# Designing a minibinder against a Planctomycetia metallopeptidase family protein

The site on this target, a metallopeptidase family protein from Planctomycetia, poses a mixed chemical problem. A strand edge offers backbone hydrogen bonds, while leucines, histidines and charged residues lie close together around it. A binder has to cover the nonpolar surface without stripping water from polar groups and leaving them unpaired.

Target sequence: MVIRSWPRSTRELSSMNSELRNHFDTELDAVLAALPEAVHQILDQVPLYVEDYPSLGLMKQLQILHRSHLCGLYTGIPLTEKSVTHSGILSDAIQIFREGIIAQTISVAGNLTRDELRNQIRITILHELGHFHGLSEDDLQALGYG

Starting binder: MLILFDDREEWQEAIDYAEEQGVPFRYYALDEPGSYEYAVETDDEDLEAEFRRARPEFLARQRRAGRYPRR

The two are predicted to dock like this:
Amino acid sequence: MVIRSWPRSTRELSSMNSELRNHFDTELDAVLAALPEAVHQILDQVPLYVEDYPSLGLMKQLQILHRSHLCGLYTGIPLTEKSVTHSGILSDAIQIFREGIIAQTISVAGNLTRDELRNQIRITILHELGHFHGLSEDDLQALGYG
Amino acid sequence: MLILFDDREEWQEAIDYAEEQGVPFRYYALDEPGSYEYAVETDDEDLEAEFRRARPEFLARQRRAGRYPRR
């Protein structure tokens, strides 16, 4: 299912290792399953997309020098565009990037451990959620995300 | 054109101003190891000129972040 048309680039010619992607997605599923219901209600309003790494177009647009440097991205648009969506579905979106989070995990833990990978996925999602409607880290902790 | 901020409140002010002007724009928060950066993207030259005029430190911040194009 093609949900959104984020700019696609030639990066699809150099795809990420599929076993590594599947490992990440298994751990992502575990993180999502552990999130409190209140956090899931927020995610219903701000869709979460998962990509291997940002496209070349996005890297140029956002002036990112290395595809593994971006762990997450919150994108918003003006309120006039937000009001066109039905049922309060917002046009804002969260992206997380498998390679960036894996690189961060290895940087912190020295290798790709399951527990640190889950921690880095959670931290990245929390940071991006903190930008939705100005939620603070304290607000997210009050919702039981911690 | 990408306008970078290292202060969330300044970024919010830029968003509010751009909305008031009714110009097309997008805004971003970029999560990178050890840092957060904020951005507004627009093709509107008047918006960029306003930020340049009102904020003399603007370009210095872009260059310190190391992300501004340096052709």
């Amino acid at each position: 299912m093609v949900i959104r048309s984020w700019p696609r680039s030639t990066r699809e010619l150099s795809s990420m290792n599929s076993e590594l992607r599947n490992h990440f997605d298994t751990e992502l599923d575990a993180v999502l399953a552990a999130l409190p219901e209140a956090v899931h209600q927020i995610l219903d309003q701000v869709p979460l997309y998962v990509e291997d790494y940002p496209s070349l177009g996005l890297m140029k647009q956002l002036q990112i020098l290395h595809r593994s440097h971006l762990c997450g991205l919150y994108t918003g648009i003006p309120l006039t565009e937000k009001s066109v969506t039905h049922s309060g579905i917002l046009s804002d979106a969260i992206q997380i990037f498998r390679e960036g989070i894996i690189a961060q995990t290895i940087s912190v833990a020295g290798n790709l451990t399951r527990d640190e990978l889950r921690n880095q996925i959670r931290i990245t999602i929390l940071h991006e959620l903190g930008h939705f409607h100005g939620l603070s880290e304290d607000d997210l902790q009050a919702l039981g995300y911690g | 054109m990408l306008i970078l901020f290292d202060d969330r409140e300044e970024w919010q002010e830029a968003i509010d101003y751009a909305e008031e002007q009714g110009v097309p724009f997008r805004y971003y928060a970029l999560d990178e190891p050890g840092s957060y950066e904020y951005a507004v993207e627009t093709d509107d030259e008047d918006l960029e000129a306003e930020f340049r005029r009102a904020r003399p430190e603007f370009l210095a911040r872009q260059r310190r972040a190391g992300r501004y194009p340096r052709r």

All structures and binding effects here come from a prediction model, so they are plausible estimates and not measurements.

The binder has 71 residues, and its second strand pairs with the target strand running from Cys71 to Gly76. Each candidate is made from the best design so far, the parent sequence, and is compared with it.

## Tyr27→Lys

Tyr27→Lys is computed to be unfavorable. In the parent sequence, this second-strand tyrosine pairs its backbone with target Gly76, rests against target Tyr74 and Ile77, and hydrogen-bonds to the target's Ile77 backbone and Lys82. The candidate cannot be placed reliably on the target. Plausibly, lysine gives up the ring's fit and brings a positive charge near target Lys82.

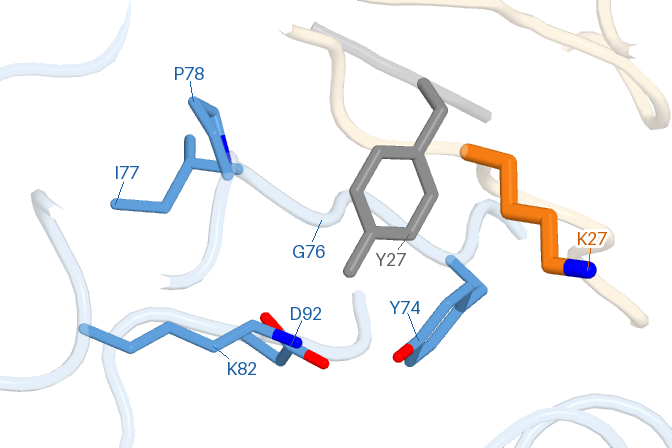
Tyr27→Lys overlaid on the parent's pose, with the old side chain gray, the new one orange, and target residues including Tyr74, Ile77 and Lys82 blue. The close-ups each come from a single predicted structure, whose polar contacts are dashed; the discussion ignores those that don't recur across predictions.

## Tyr27→Ala

With Tyr27→Ala, computed binding goes down sharply. No dependable binding mode emerges. Alanine could still pair through its backbone, but a methyl group cannot replace the ring or its hydroxyl, which suggests that the side chain itself matters here.

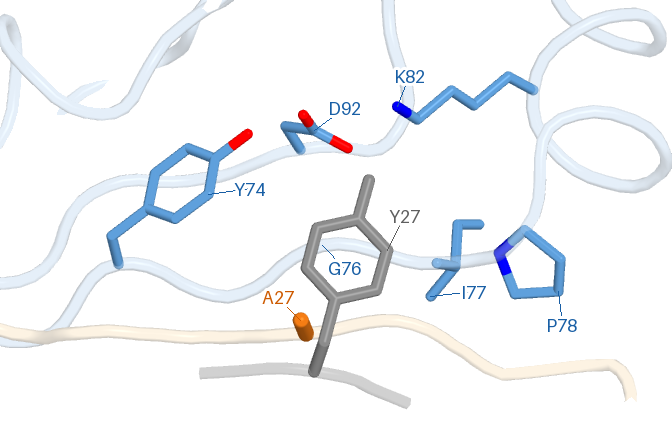
Tyr27→Ala on the parent's pose, beside target Tyr74, Gly76, Ile77 and Lys82.

## Glu19→Pro

The predicted effect of Glu19→Pro is strongly negative. From the binder's first helix, glutamate lies against target Pro78 and Leu79 and hydrogen-bonds to the latter's backbone. The candidate's placement is uncertain. Proline cannot reproduce that bond and, lacking an amide hydrogen, may also distort the helix.

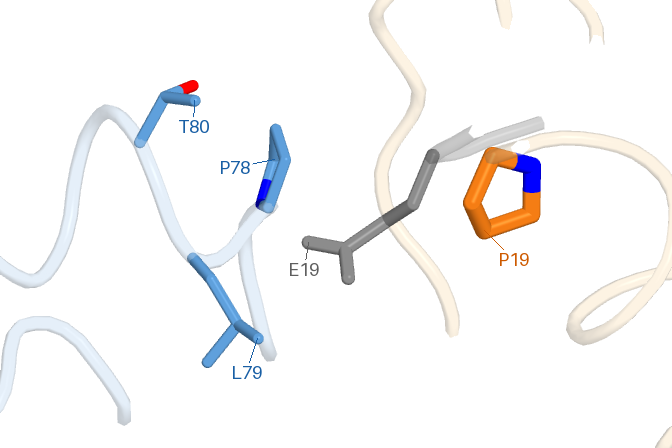
Glu19→Pro on the parent's pose, near target Pro78, Leu79 and Thr80.

## Leu4→Pro

The modelled interaction gets weaker with Leu4→Pro. This first-strand leucine only grazes target Gln63, yet the candidate has no well-defined position on the target. Proline fits poorly within a sheet, so the cost may lie in the binder's own fold.

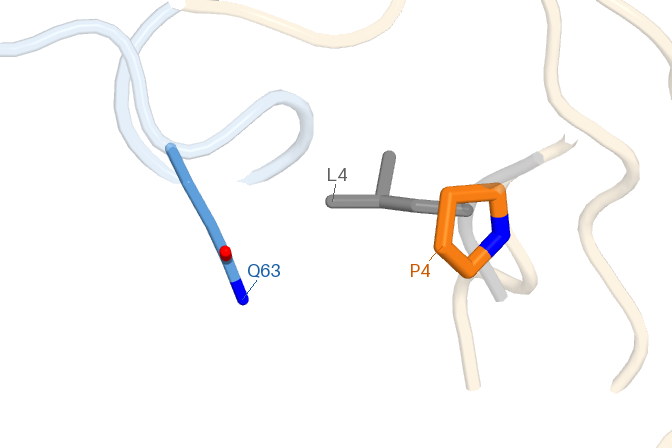
Leu4→Pro next to target Gln63.

## Asp31→Glu

Asp31→Glu is computed to be unfavorable. The second-strand aspartate pairs its backbone with target Cys71 and Gly72 and sits near the like charge of target Glu128. Glutamate keeps that charge and adds a methylene. The longer acid may fit less easily, though the predicted complex is too uncertain to show it.

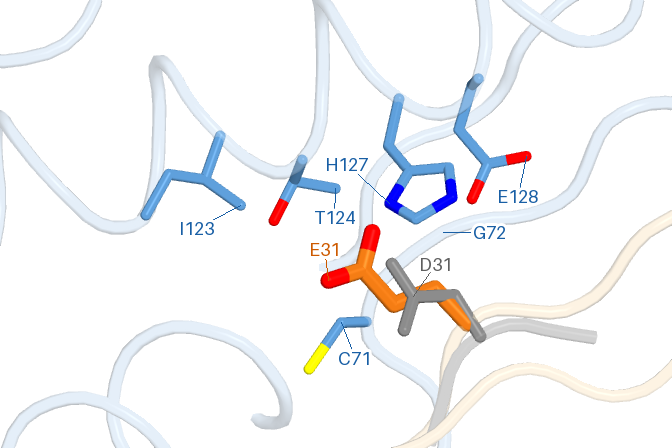
Asp31→Glu among target Cys71, Gly72, His127 and Glu128.

## Glu37→Asp

With Glu37→Asp, computed binding goes up by a large margin. Neither residue at this third-strand position holds a steady contact with the target, and elsewhere binder Tyr27 loses its contact with target Tyr74. The contacts do not explain the gain. This candidate becomes the parent sequence.

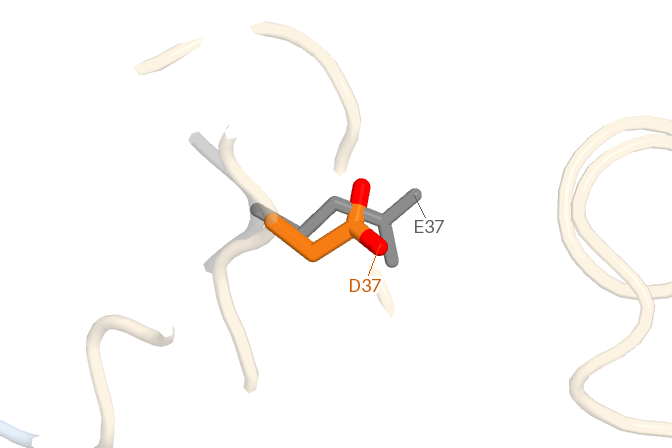
Glu37→Asp, with no target residue close enough to draw.

## Tyr27→His

The predicted effect of Tyr27→His is negative. In the current parent, tyrosine touches target Gly76, Ile77 and His133, hydrogen-bonding to the Ile77 backbone and to His133. Histidine keeps only the backbone pairing and contact with target Gly76. Its smaller ring probably cannot reach the other partners.

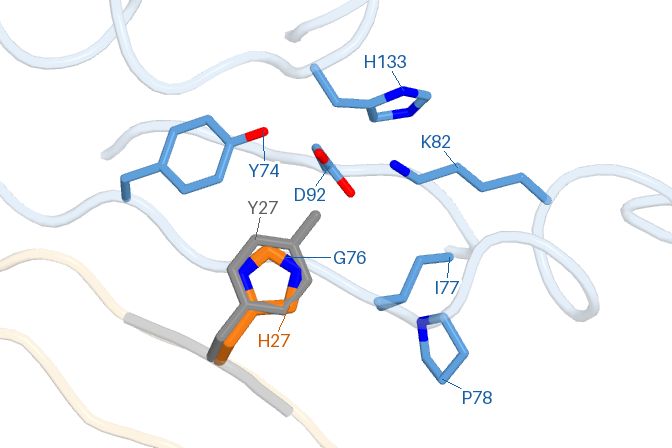
Tyr27→His with target Gly76, Ile77, Lys82 and His133.

## Arg8→Gln, Glu19→Ala, Ala29→Glu and Arg67→Lys

When Arg8→Gln, Glu19→Ala, Ala29→Glu and Arg67→Lys are combined, the modelled interaction gets much weaker. In the parent, first-helix Arg8 hydrogen-bonds to target His131 and the backbone of target Gly130, while Glu19 engages target Pro78 and Leu79. Second-strand Ala29 pairs with target Tyr74 and sits against target His131. Arg67, in a binder loop, has no lasting contact.

The candidate finds no reliable placement. Lost hydrogen bonds and crowding at position 29 are both plausible causes, but they cannot be separated here.

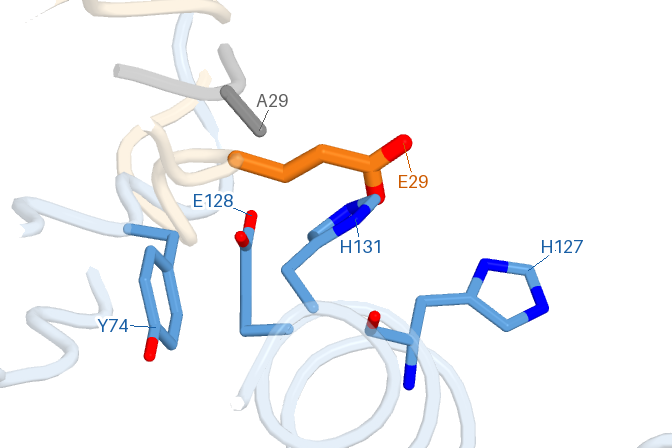
Ala29→Glu on the parent's pose, with target Tyr74, His127, Glu128 and His131.

## Ala29→Asp

Ala29→Asp is computed to be highly unfavorable. Alanine tucks its methyl against target His131 while its backbone pairs with target Tyr74. With aspartate, the binding mode is unresolved. A larger, charged group probably suits this space poorly, especially with target Glu128 nearby.

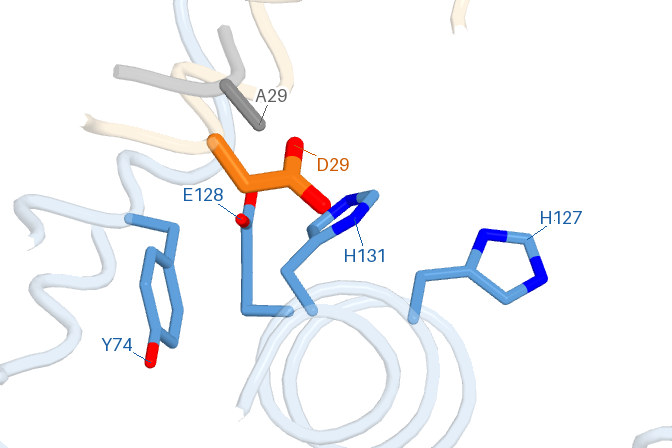
Ala29→Asp on the parent's pose, near target Tyr74, Glu128 and His131.

## Glu32→Leu

For Glu32→Leu, the predicted effect is positive. At the end of the second strand, both residues lie against target His69 and Leu70. Leucine may cover that surface without the cost of partly desolvating a carboxylate. Nearby, binder Asp31 gains contact with target Cys71, while binder Pro33 loses touch with target Cys71 and Gln104. Leu32 joins Asp37 in the parent sequence.

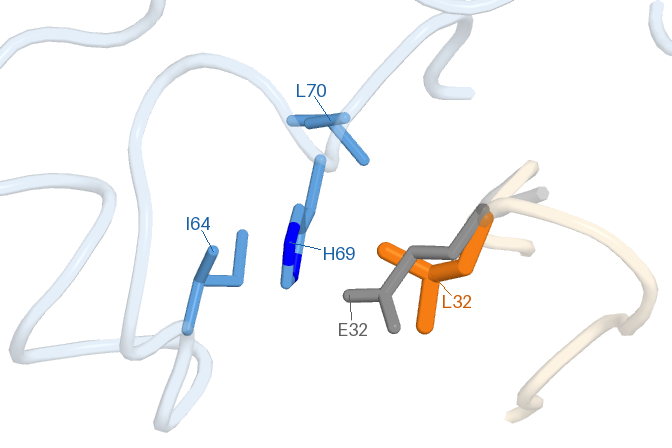
Glu32→Leu beside target Ile64, His69 and Leu70.

## Tyr27→Leu

With Tyr27→Leu, computed binding goes down steeply. Leucine keeps the pairing with target Gly76 and touches target Tyr74, and binder Tyr38 gains contact with target His131. However, the contact with target Ile77 disappears, along with the hydrogen bonds to its backbone and to target Lys82.

Alanine and leucine both cost more at this position than lysine and histidine. Although the parents differ, that pattern suggests a need for reach and a polar tip, which tyrosine combines with a flat ring.

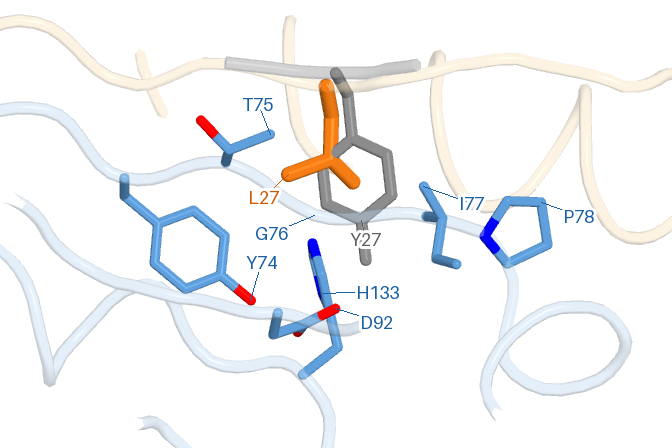
Tyr27→Leu with target Tyr74, Gly76, Ile77 and His133.

## Leu4→Asn, Glu19→Lys, Arg26→Pro and Pro33→Tyr

Together, Leu4→Asn, Glu19→Lys, Arg26→Pro and Pro33→Tyr have a strongly negative predicted effect. In the parent, Leu4 brushes target Gln63, Glu19 bonds to the backbone of target Leu79, and loop residue Pro33 touches target His69. Second-strand Arg26 lies along target Ile77 and forms a salt bridge with target Glu81.

No trustworthy complex is predicted. Proline at 26 cannot form the salt bridge and may disrupt the strand, and lysine at 19 reverses a charge, but no single mutation can be blamed.

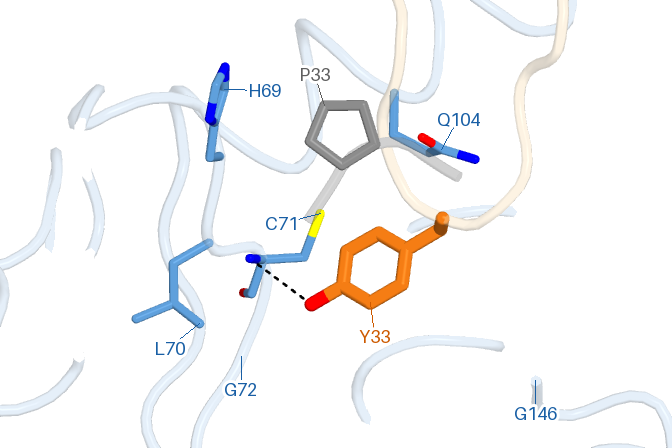
Pro33→Tyr near target His69, Cys71 and Gln104.

## Glu57→Arg

Glu57→Arg leaves computed binding about the same. This third-helix position has no persistent target contact with either charge. Binder Arg71 gains a hydrogen bond to the backbone of target Gly144, without evident benefit. The parent sequence keeps Glu57.

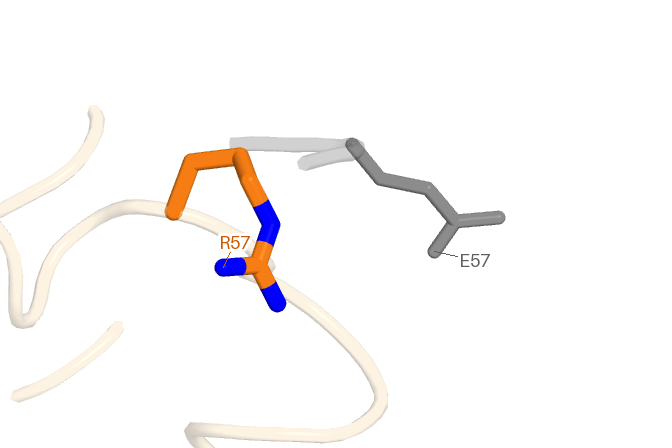
Glu57→Arg with the old binder laid onto the new pose and no target residue near enough to draw.

## Tyr38→Asp

Tyr38→Asp makes the modelled interaction much weaker. The third-strand tyrosine only skims target His131, and aspartate makes no steady contact. Binder Arg8 also loses its hydrogen bond to that histidine. The ring may therefore organize neighboring side chains, contributing more than its light contact suggests.

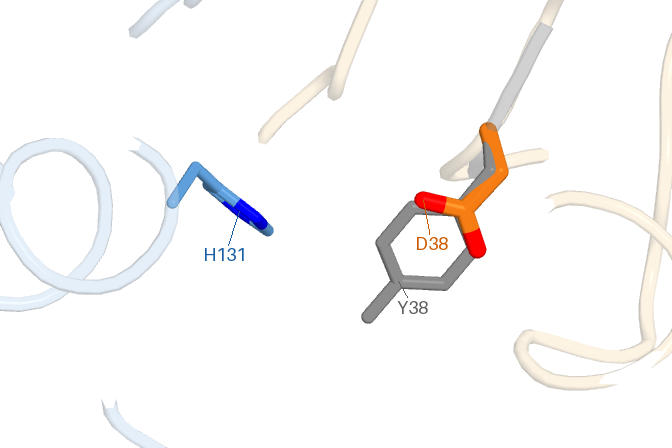
Tyr38→Asp beside target His131.

## Tyr28→Gln

Tyr28→Gln is computed to be very unfavorable. This second-strand tyrosine nestles against target Leu62, Leu73 and Thr75 and hydrogen-bonds to target Gln61. The candidate's binding geometry is uncertain. Glutamine can still form hydrogen bonds, so the likelier loss is the ring's broad nonpolar face.

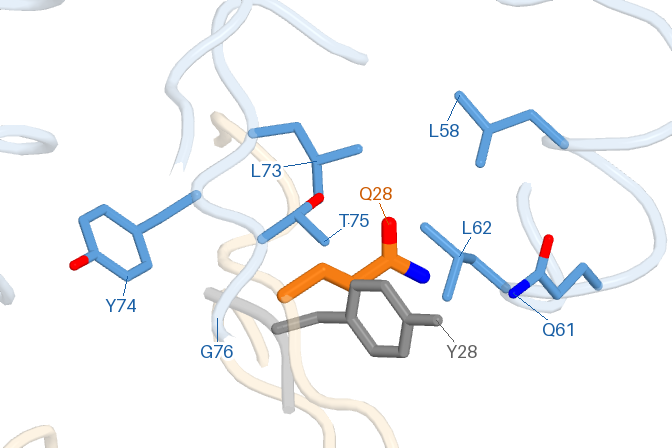
Tyr28→Gln on the parent's pose, among target Gln61, Leu62, Leu73 and Thr75.

## Leu2→Phe, Leu4→Ile, Asp31→Glu and Tyr68→Leu

With Leu2→Phe, Leu4→Ile, Asp31→Glu and Tyr68→Leu, computed binding goes down. On the first strand, position 2 shifts from target Leu62 and Gln63 to Gln61 and Leu62, while position 4 still only grazes target Gln63. Binder loop position 68 remains without a steady contact. Glu31 keeps its backbone pairing, reaches target Thr124 and hydrogen-bonds to target His127, but stays near target Glu128.

Elsewhere, binder Arg8 loses its bond to target Gly130, and binder Tyr28 loses target Gln61 and Leu62. These losses may outweigh the new contacts. Asp31→Glu is also unfavorable alone in the starting design, though its share here is unknown.

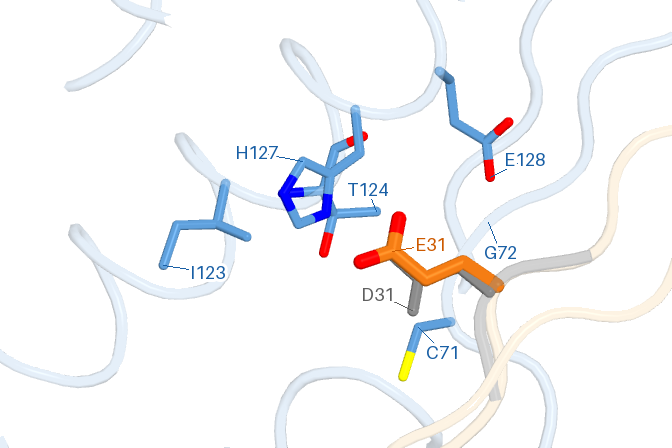
Asp31→Glu with target Cys71, Gly72, Thr124, His127 and Glu128.

## Tyr36→Gln

The predicted effect of Tyr36→Gln is roughly neutral. Both side chains reach from the third strand to target His127, and glutamine adds a hydrogen bond to it. That bond may simply offset the loss of the ring. The mutation is not carried forward.

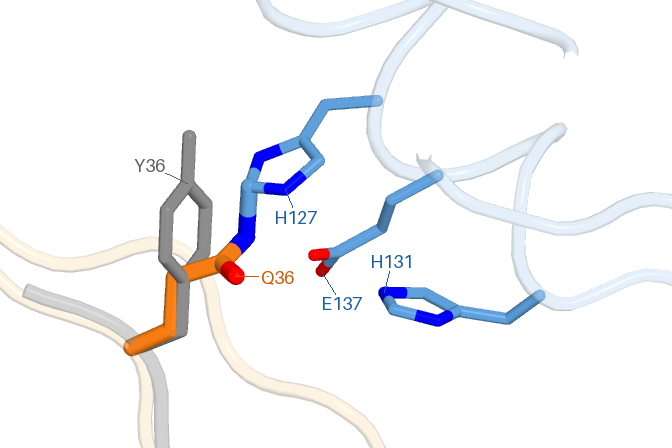
Tyr36→Gln near target His127, His131 and Glu137.

## Pro33→Leu, Glu50→Val, Phe51→Leu and Glu57→Arg

With Pro33→Leu, Glu50→Val, Phe51→Leu and Glu57→Arg, the modelled interaction gets stronger. Leu33 keeps proline's contact with target His69, adds a backbone-to-backbone hydrogen bond with it, and reaches target Gln104. Unlike proline, leucine has an amide hydrogen to donate, which may extend the strand pairing.

Positions 50 and 51 in the binder's second helix and 57 in its third have no steady target contact before or after, and Glu57→Arg alone is about neutral. Leu33 offers the most visible explanation, but its effect is not isolated. All four mutations are kept.

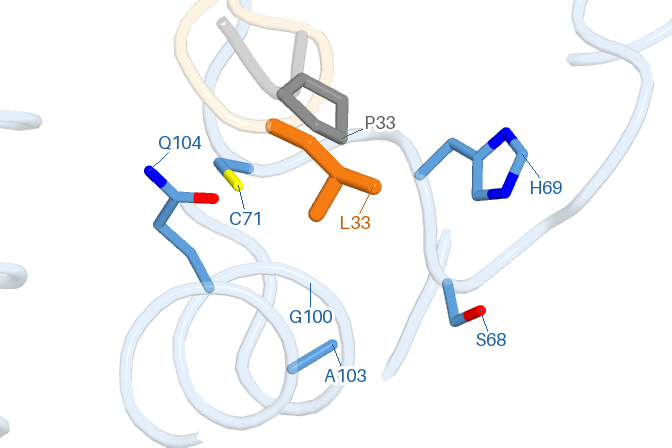
Pro33→Leu among target Ser68, His69, Cys71 and Gln104.

## The resulting design

This last candidate is the best overall, with a confidently predicted interface and computed binding far above the start. It carries Glu32→Leu, Pro33→Leu, Glu37→Asp, Glu50→Val, Phe51→Leu and Glu57→Arg.

Final sequence: MLILFDDREEWQEAIDYAEEQGVPFRYYALDLLGSYDYAVETDDEDLEAVLRRARPRFLARQRRAGRYPRR

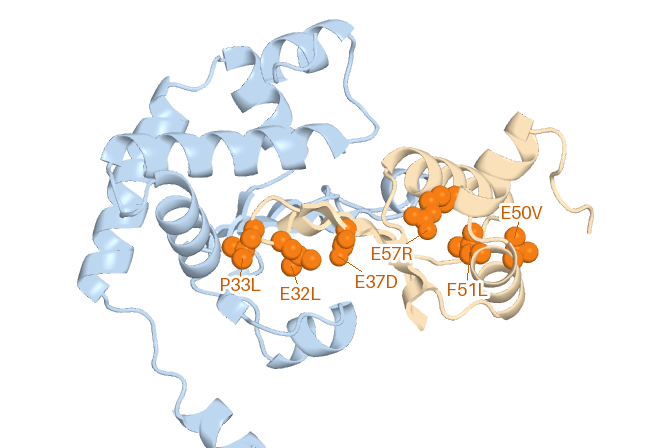
The final complex, with the target pale blue, the binder pale orange, and side chains that differ from the start as orange spheres.

## What this target wants from a binder

The predictions favor a strand that pairs with the target's edge through binder positions 27, 29 and 31, with backbone bonding continuing at 33. They prefer tyrosine at 27 for its reach and hydrogen bonds, tyrosine at 28 against the target's leucines, a small alanine at 29, and aspartate over glutamate at 31. Leucine is favored at 32 and, less certainly, at 33. Binder Leu30, never varied, covers target Leu62, Ile64, Leu70 and Leu73.

Around that strand, the best modelled design keeps polar links from Arg8 to target His131, Glu19 to target Leu79, and Arg26 to target Glu81. Position 36 accepts tyrosine or glutamine. Aspartate is strongly preferred to glutamate at 37, and tyrosine to aspartate at 38, despite little or no direct contact.

The predictions argue against replacing Tyr27 or Tyr28, placing an acid at 29, or putting proline within the binder's strands or first helix.